Substitutions in a nanobody against the S4 domain of tyrosine--tRNA ligase

The target was the S4 RNA-binding domain of tyrosine--tRNA ligase from Mesomycoplasma hyopneumoniae. Its binding site combined a largely hydrophobic stretch of strands with a neighboring helix and loops. All structures and binding outcomes described here were computed, not measured.

Target sequence: FNANQIIDLGIFKSKRELNEFISHKALEINGSKISNIGDITEELKDKSNLFLLRKGKKYFFIIELI

Starting nanobody sequence: EVQLLESGGGLVQAGDSLRLSCAASGRTSSIYAMGWFRQAPGKEREFVAAISWSGGSTYYADSVKGRFTISRDNAKNTVYLQMNSLKPEDTAIYYCAASDIRYRLGEARVYEFPYWGQGTQVTVSS

Residues are numbered sequentially along each chain, without an antibody numbering scheme. In the starting model, the nanobody's third binding loop, CDR3, ran alongside a target strand, with backbone hydrogen bonds from its Glu107, Arg109 and Tyr111 to the target's Ile66, Glu64 and Ile62, respectively. Framework residues covered the target's Phe60 and Leu52. Each mutant was compared with the parent sequence, meaning the best design up to that point. All substitutions were in the binder.

Binding-wise, the E107R mutant was predicted to be essentially unchanged. Glutamate and arginine at this CDR3 position made the same backbone hydrogen bond to the target's Ile66. Such a bond does not involve the side chain, which may explain why reversing the charge mattered little.

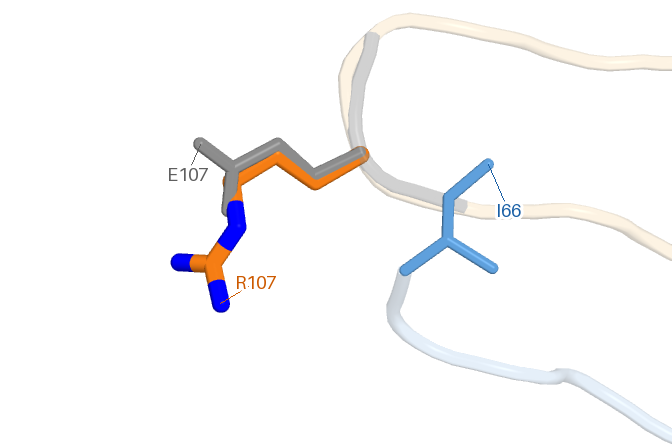
E107R near the target's Ile66, with the old side chain gray, the new one orange and target residues blue. These views use one predicted model apiece and draw its polar contacts as dashes; the text goes by what most predictions agree on, which may be fewer bonds.

The binder with S57G+A108S+Y111H was predicted to underperform the parent sequence. Ser57 in CDR2 had no steady contact, but Ala108 had rested on the target's Leu9, and Tyr111 on its Ile62. More polar replacements may have suited those hydrophobic partners poorly, although the mutant could not be placed reliably and no single substitution could be blamed.

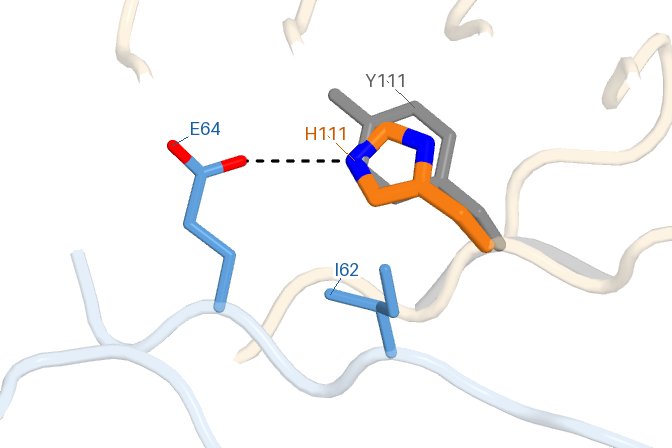
Y111H with the target's Ile62 and Glu64.

After Y103L, the predicted affinity was about the same. Tyrosine and leucine at this CDR3 position both only grazed the target's Leu9. The binder's Val110 gained a contact with the target's Ile11, without evident benefit.

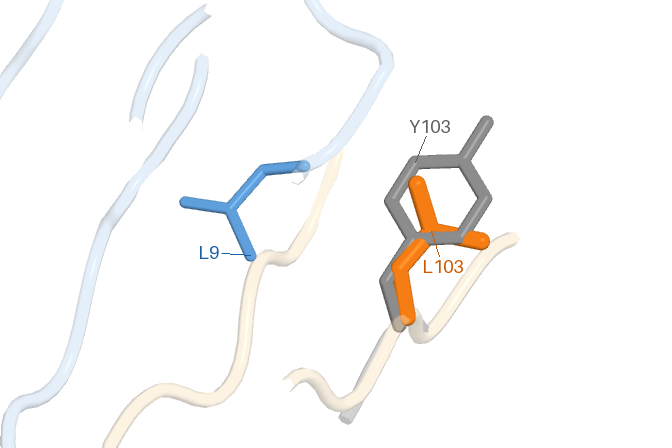
Y103L beside the target's Leu9.

For S57T, the computed binding call was no real change. Neither serine nor threonine engaged the target steadily from this CDR2 position, so the added methyl group apparently had little to act on.

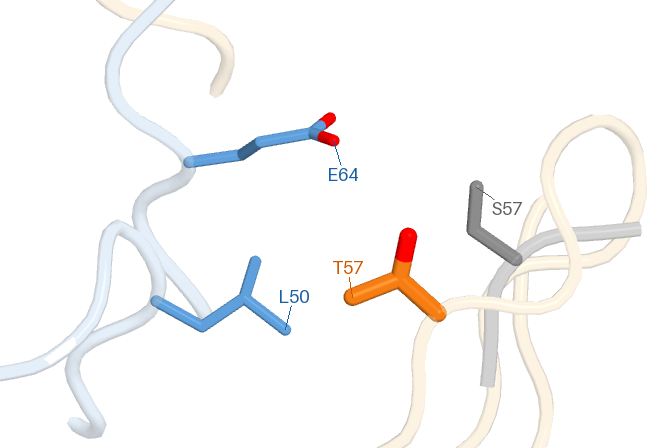
S57T with the target's Leu50 and Glu64.

For the E107L mutant, the modelled affinity held steady. Leucine kept the backbone bond to the target's Ile66 and added nothing, again suggesting that the main chain did the work here.

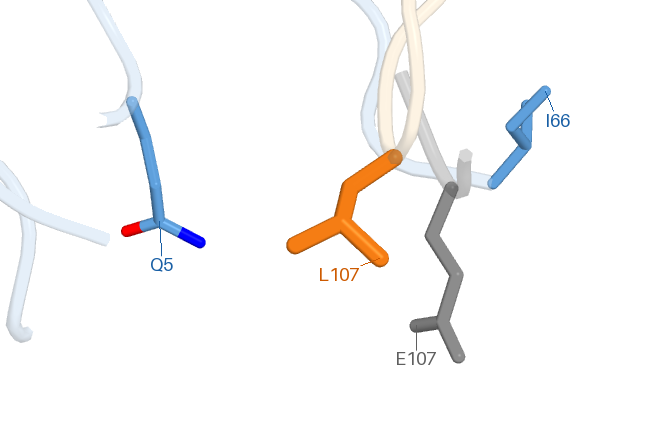
E107L with the target's Gln5 and Ile66.

In predicted binding, A108L left the nanobody much as it was. Alanine had contacted the target's Leu9, whereas the longer leucine reached its Phe1, Gln5 and Leu65 instead. There seemed to be room for bulk, but no reward for it.

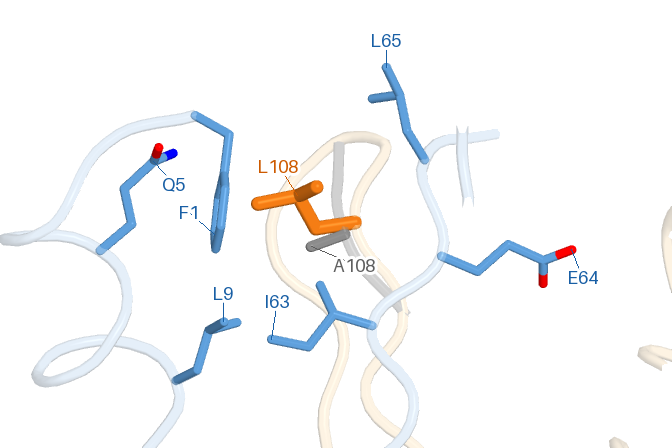
A108L among the target's Phe1, Gln5, Leu9 and Leu65.

The binder with R104F was expected to match the parent sequence. Arg104 in CDR3 had lain against the target's Ile66, which phenylalanine merely brushed. Neither that contact nor the positive charge appeared essential.

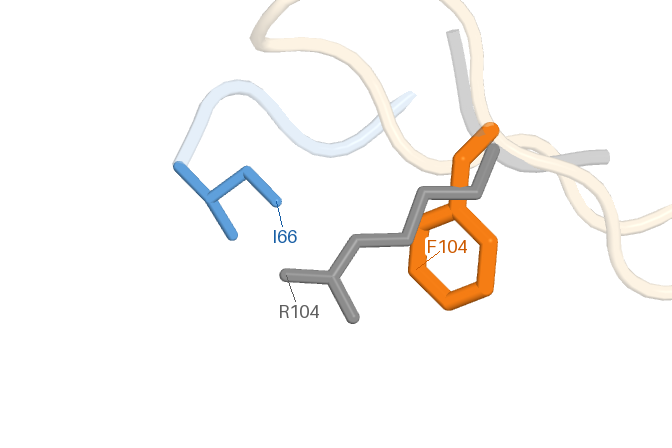
R104F beside the target's Ile66.

After E107M, the computed affinity stayed about level. Flexible, nonpolar methionine offered only the same backbone bond to the target's Ile66 as glutamate. The starting sequence remained the parent.

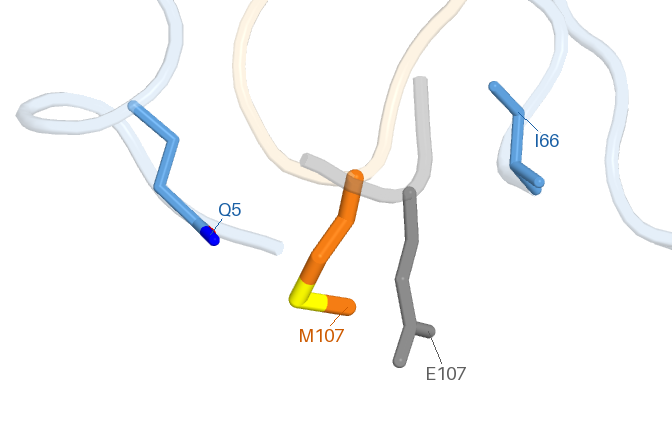
E107M with the target's Gln5 and Ile66.

The prediction for Y103S+Y111F+E112Q was binding on a par with the parent sequence. Ser103 hydrogen-bonded to the backbone of the target's Leu9, which tyrosine had only skimmed. Phe111 kept both the backbone bond and the side-chain contact with the target's Ile62, and Gln112 lay on its Phe61 as glutamate had. The Tyr111 hydroxyl had no steady partner in this parent, so its removal plausibly cost little.

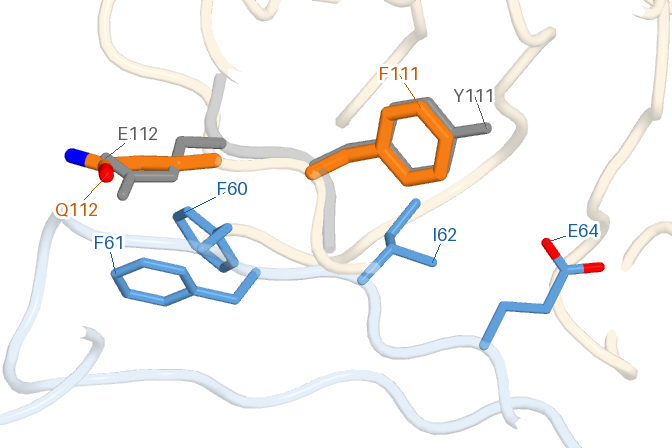
Y111F+E112Q with the target's Phe60, Phe61, Ile62 and Glu64.

For the Y103R mutant, the predicted affinity improved. Where tyrosine had lightly touched the target's Leu9, arginine also brushed its Gly10 and Phe61. The binder's Val110 gained contact with the target's Ile11, but that had also happened in neutral mutants such as Y103L, so the contacts did not clearly explain the gain. This mutant became the parent sequence.

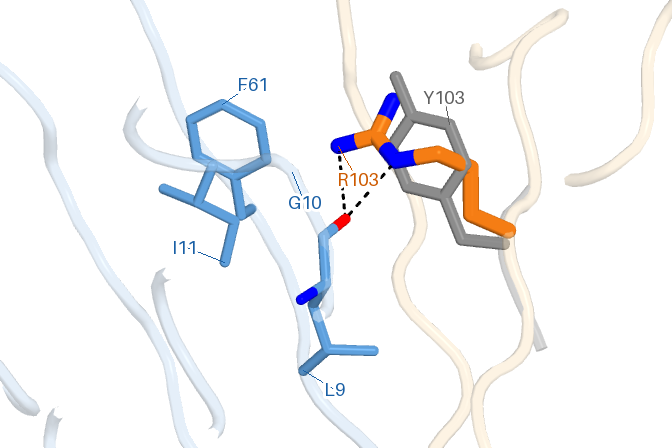
Y103R near the target's Leu9, Gly10, Ile11 and Phe61.

Binding-wise, the G55R+R102L+R103G mutant was computed to be improved, and it was carried forward. Arg102 in CDR3 had made no steady contact, whereas leucine settled against the target's Gly10, Ile11 and Phe61, a nonpolar patch suited to it. Gly103 retained only a light touch on the target's Leu9. In CDR2, Arg55 reached loosely toward the target's Asn49, Glu64, Leu65 and Ile66, where glycine had been uninvolved.

Other contacts shifted too. The binder's Ser52 and Ser54 took over from its Tyr59 in hydrogen bonding to the target's Glu64, and its Phe47 left the target's Ile62. The new leucine contacts offered an attractive explanation, but the three substitutions were never separated.

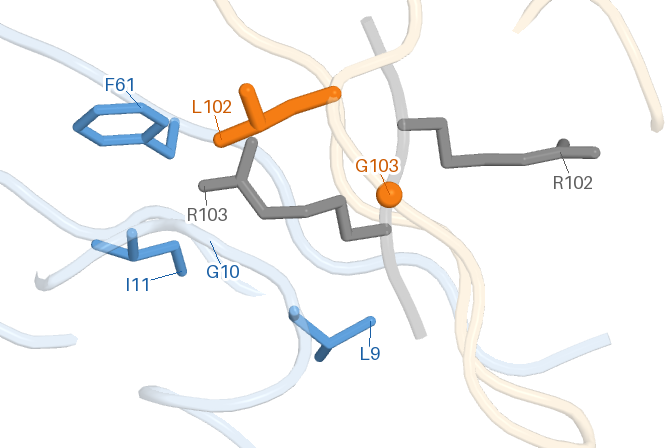
R102L+R103G near the target's Leu9, Gly10, Ile11 and Phe61, with the old binder laid onto the new pose.

The binder with E107R, made this time in the new parent sequence, was predicted to outbind it. Arginine kept glutamate's backbone bond to the target's Ile66, added a further hydrogen bond to that residue's backbone, and lay against it. The same substitution had been neutral earlier, so the intervening changes had probably brought Ile66 within useful reach. It was kept.

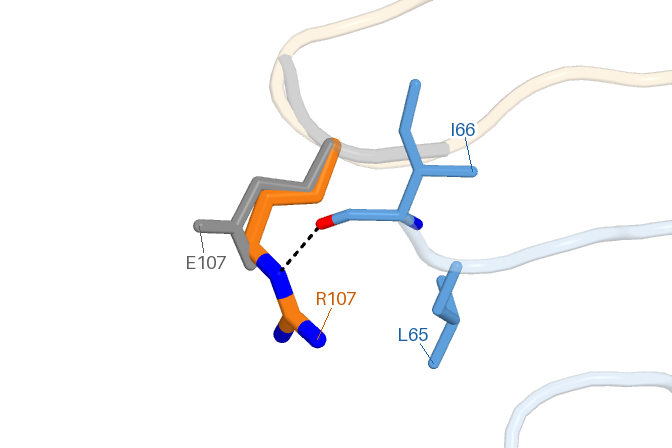
E107R with the target's Leu65 and Ile66.

After S57G+T58R+Y111R, the predicted affinity was far lower. In this parent, Ser57 hydrogen-bonded to the target's Asn49 and contacted its Leu50, which Thr58 also grazed. Tyr111 lay across the target's Ile62 and Glu64 and now hydrogen-bonded to the latter as well. The substitutions disturbed both CDR2 and CDR3, but with no trustworthy model of the bound mutant, their shares of the loss were unknown.

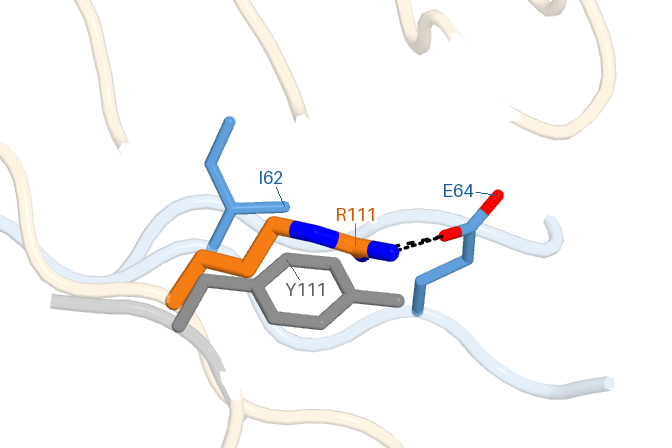
Y111R with the target's Ile62 and Glu64.

For Y111M, the computed binding call was weaker than the parent sequence. Methionine preserved tyrosine's interactions with the target's Ile62 but lost both the side-chain contact and the hydrogen bond with its Glu64. The binder's Ala108 also left the target's Leu9, and a salt bridge from its Arg109 to Glu64 evidently did not compensate. This single substitution suggested that tyrosine's ring, hydroxyl or both mattered.

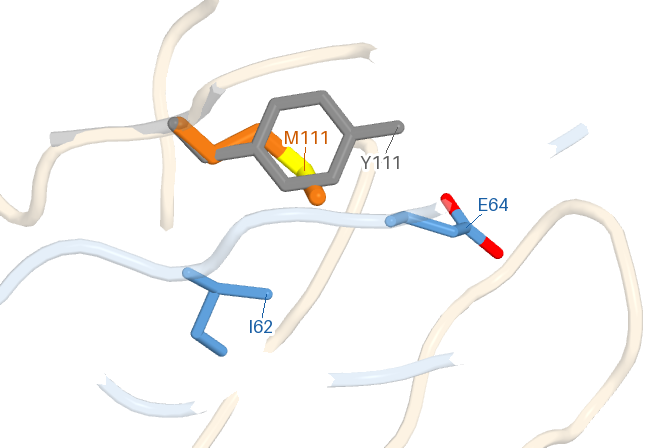
Y111M with the target's Ile62 and Glu64.

For the E112Q mutant, the expected affinity hardly moved. Glutamine rested on the target's Phe61 just as the similarly shaped glutamate had, suggesting that the charge was unimportant.

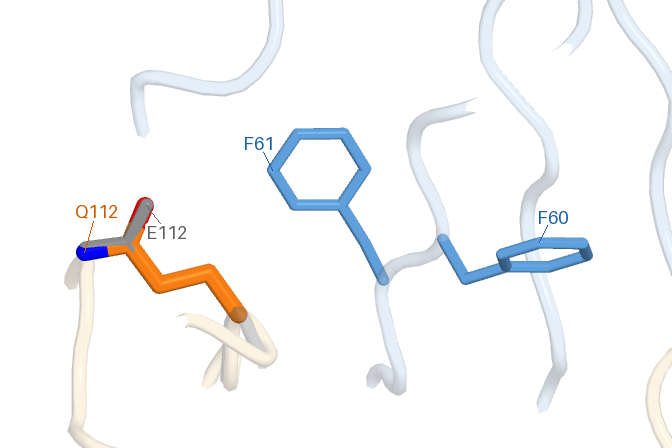
E112Q beside the target's Phe60 and Phe61.

In predicted binding, the V110A mutant was improved, and it became the parent sequence. Valine had contacted the target's Leu9, Ile11 and Phe61, while alanine kept Leu9 and Ile11. The lost contact did not itself explain a gain. With the binder's Leu102 already occupying the same patch, a smaller side chain may have eased crowding.

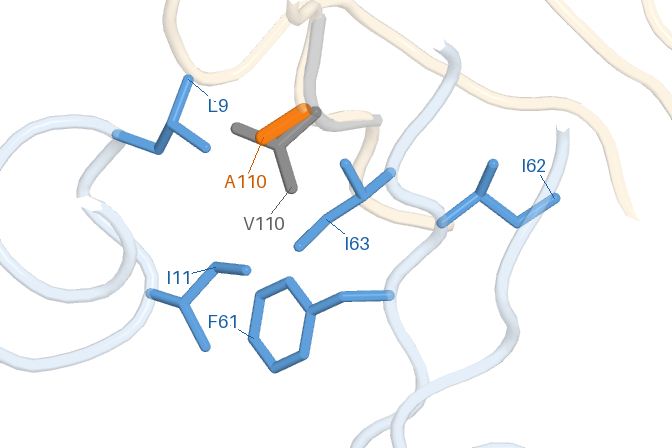
V110A among the target's Leu9, Ile11, Phe61 and Ile63.

The binder with Y59N was modelled as roughly equal to the parent sequence. Tyr59 in CDR2 had covered the target's Asn30, Leu50 and Leu52. Asparagine instead hydrogen-bonded to Asn30 and the Leu50 backbone, apparently an even trade of surface contact for polar bonds.

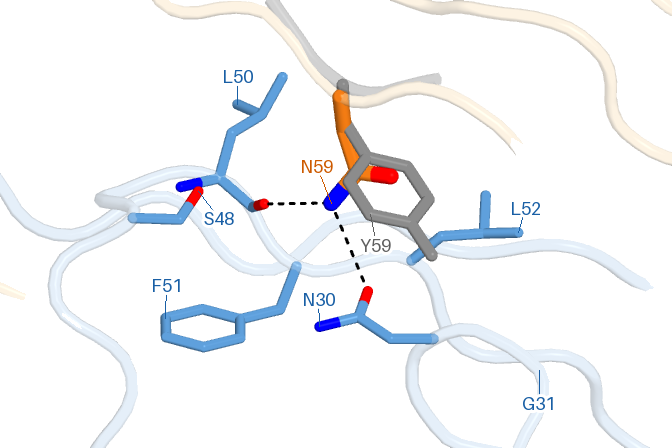
Y59N with the target's Asn30, Leu50 and Leu52.

After R55G+A110V+Y111F, the computed affinity dropped sharply. Gly55 gave up arginine's contact with the target's Ile66, Val110 again reached its Phe61, and Phe111 held its Ile62 but lost tyrosine's interactions with its Glu64. The binder's Tyr59 and Arg107 also lost contacts, and salt bridges gained elsewhere did not rescue the mutant. Restoring valine undid an earlier gain, while phenylalanine, previously tolerated, now removed a hydroxyl that had a partner. Any of the three could have contributed.

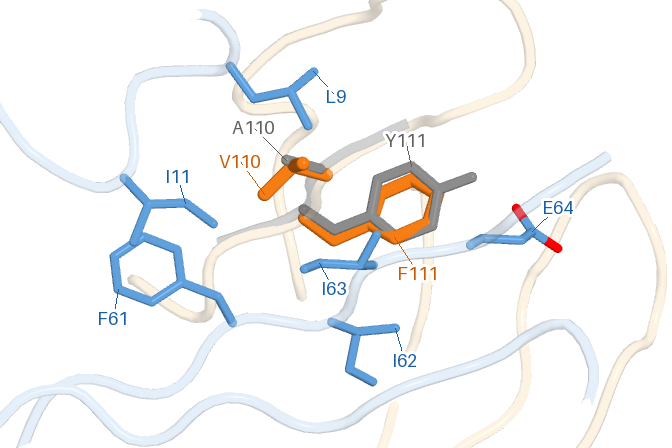
A110V+Y111F with the target's Leu9, Ile11, Phe61, Ile62 and Glu64.

The prediction for A108Y was no appreciable change in binding. Tyrosine kept alanine's contacts with the target's Phe1 and Leu9 and added its Leu65, which the binder's Arg107 now also reached. As with leucine here, more contact brought no evident advantage, and the substitution was not kept.

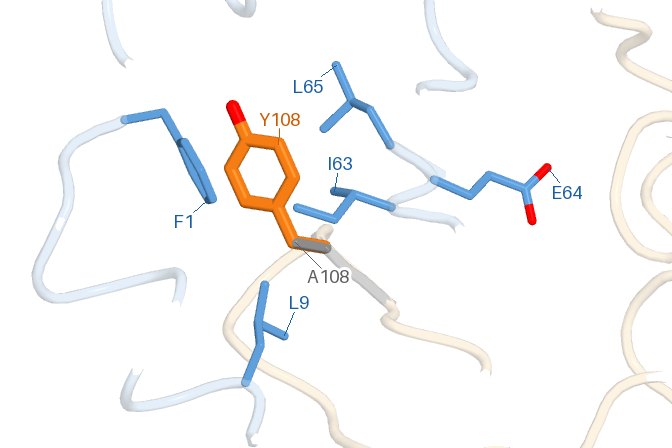
A108Y among the target's Phe1, Leu9 and Leu65.

The best design was therefore the V110A mutant, which differed from the start by G55R+R102L+Y103G+E107R+V110A. It was predicted to bind far better than the starting nanobody, and its interface was modelled with confidence.

Final nanobody sequence: EVQLLESGGGLVQAGDSLRLSCAASGRTSSIYAMGWFRQAPGKEREFVAAISWSRGSTYYADSVKGRFTISRDNAKNTVYLQMNSLKPEDTAIYYCAASDILGRLGRARAYEFPYWGQGTQVTVSS

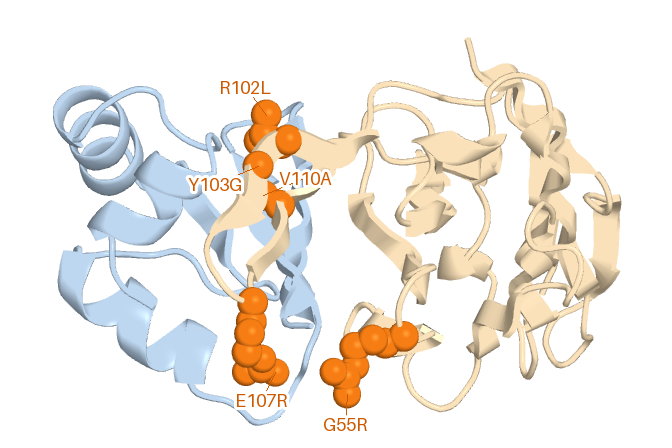
The whole final complex, with the target pale blue, the binder pale orange and side chains that differ from the start as orange spheres.

Overall, the predictions favored a binder whose CDR3 backbone paired with the target's Ile62, Glu64 and Ile66. Along that stretch, they favored tyrosine at binder position 111, spanning Ile62 and Glu64, and arginine at 107 once it could engage Ile66. The target's Leu9, Ile11 and Phe61 were best served by nonpolar side chains of fitting size, with a small alanine at 110 alongside leucine at 102. In the best model, the binder's Phe37, Phe47 and Phe113 covered the target's Phe60, its Ser52 and Ser54 hydrogen-bonded to the target's Glu64, and its Arg55 lay against the target's Ile66.

The predictions argued against replacing Tyr111 once it bonded to Glu64, or returning to valine at 110. Glycine at 57 remained suspect, though it appeared only in combinations. Extra bulk at 108, asparagine at 59 and removal of the charge at 112 offered no predicted gain, and a substitution that was neutral in one parent sequence could still be worth retesting in another.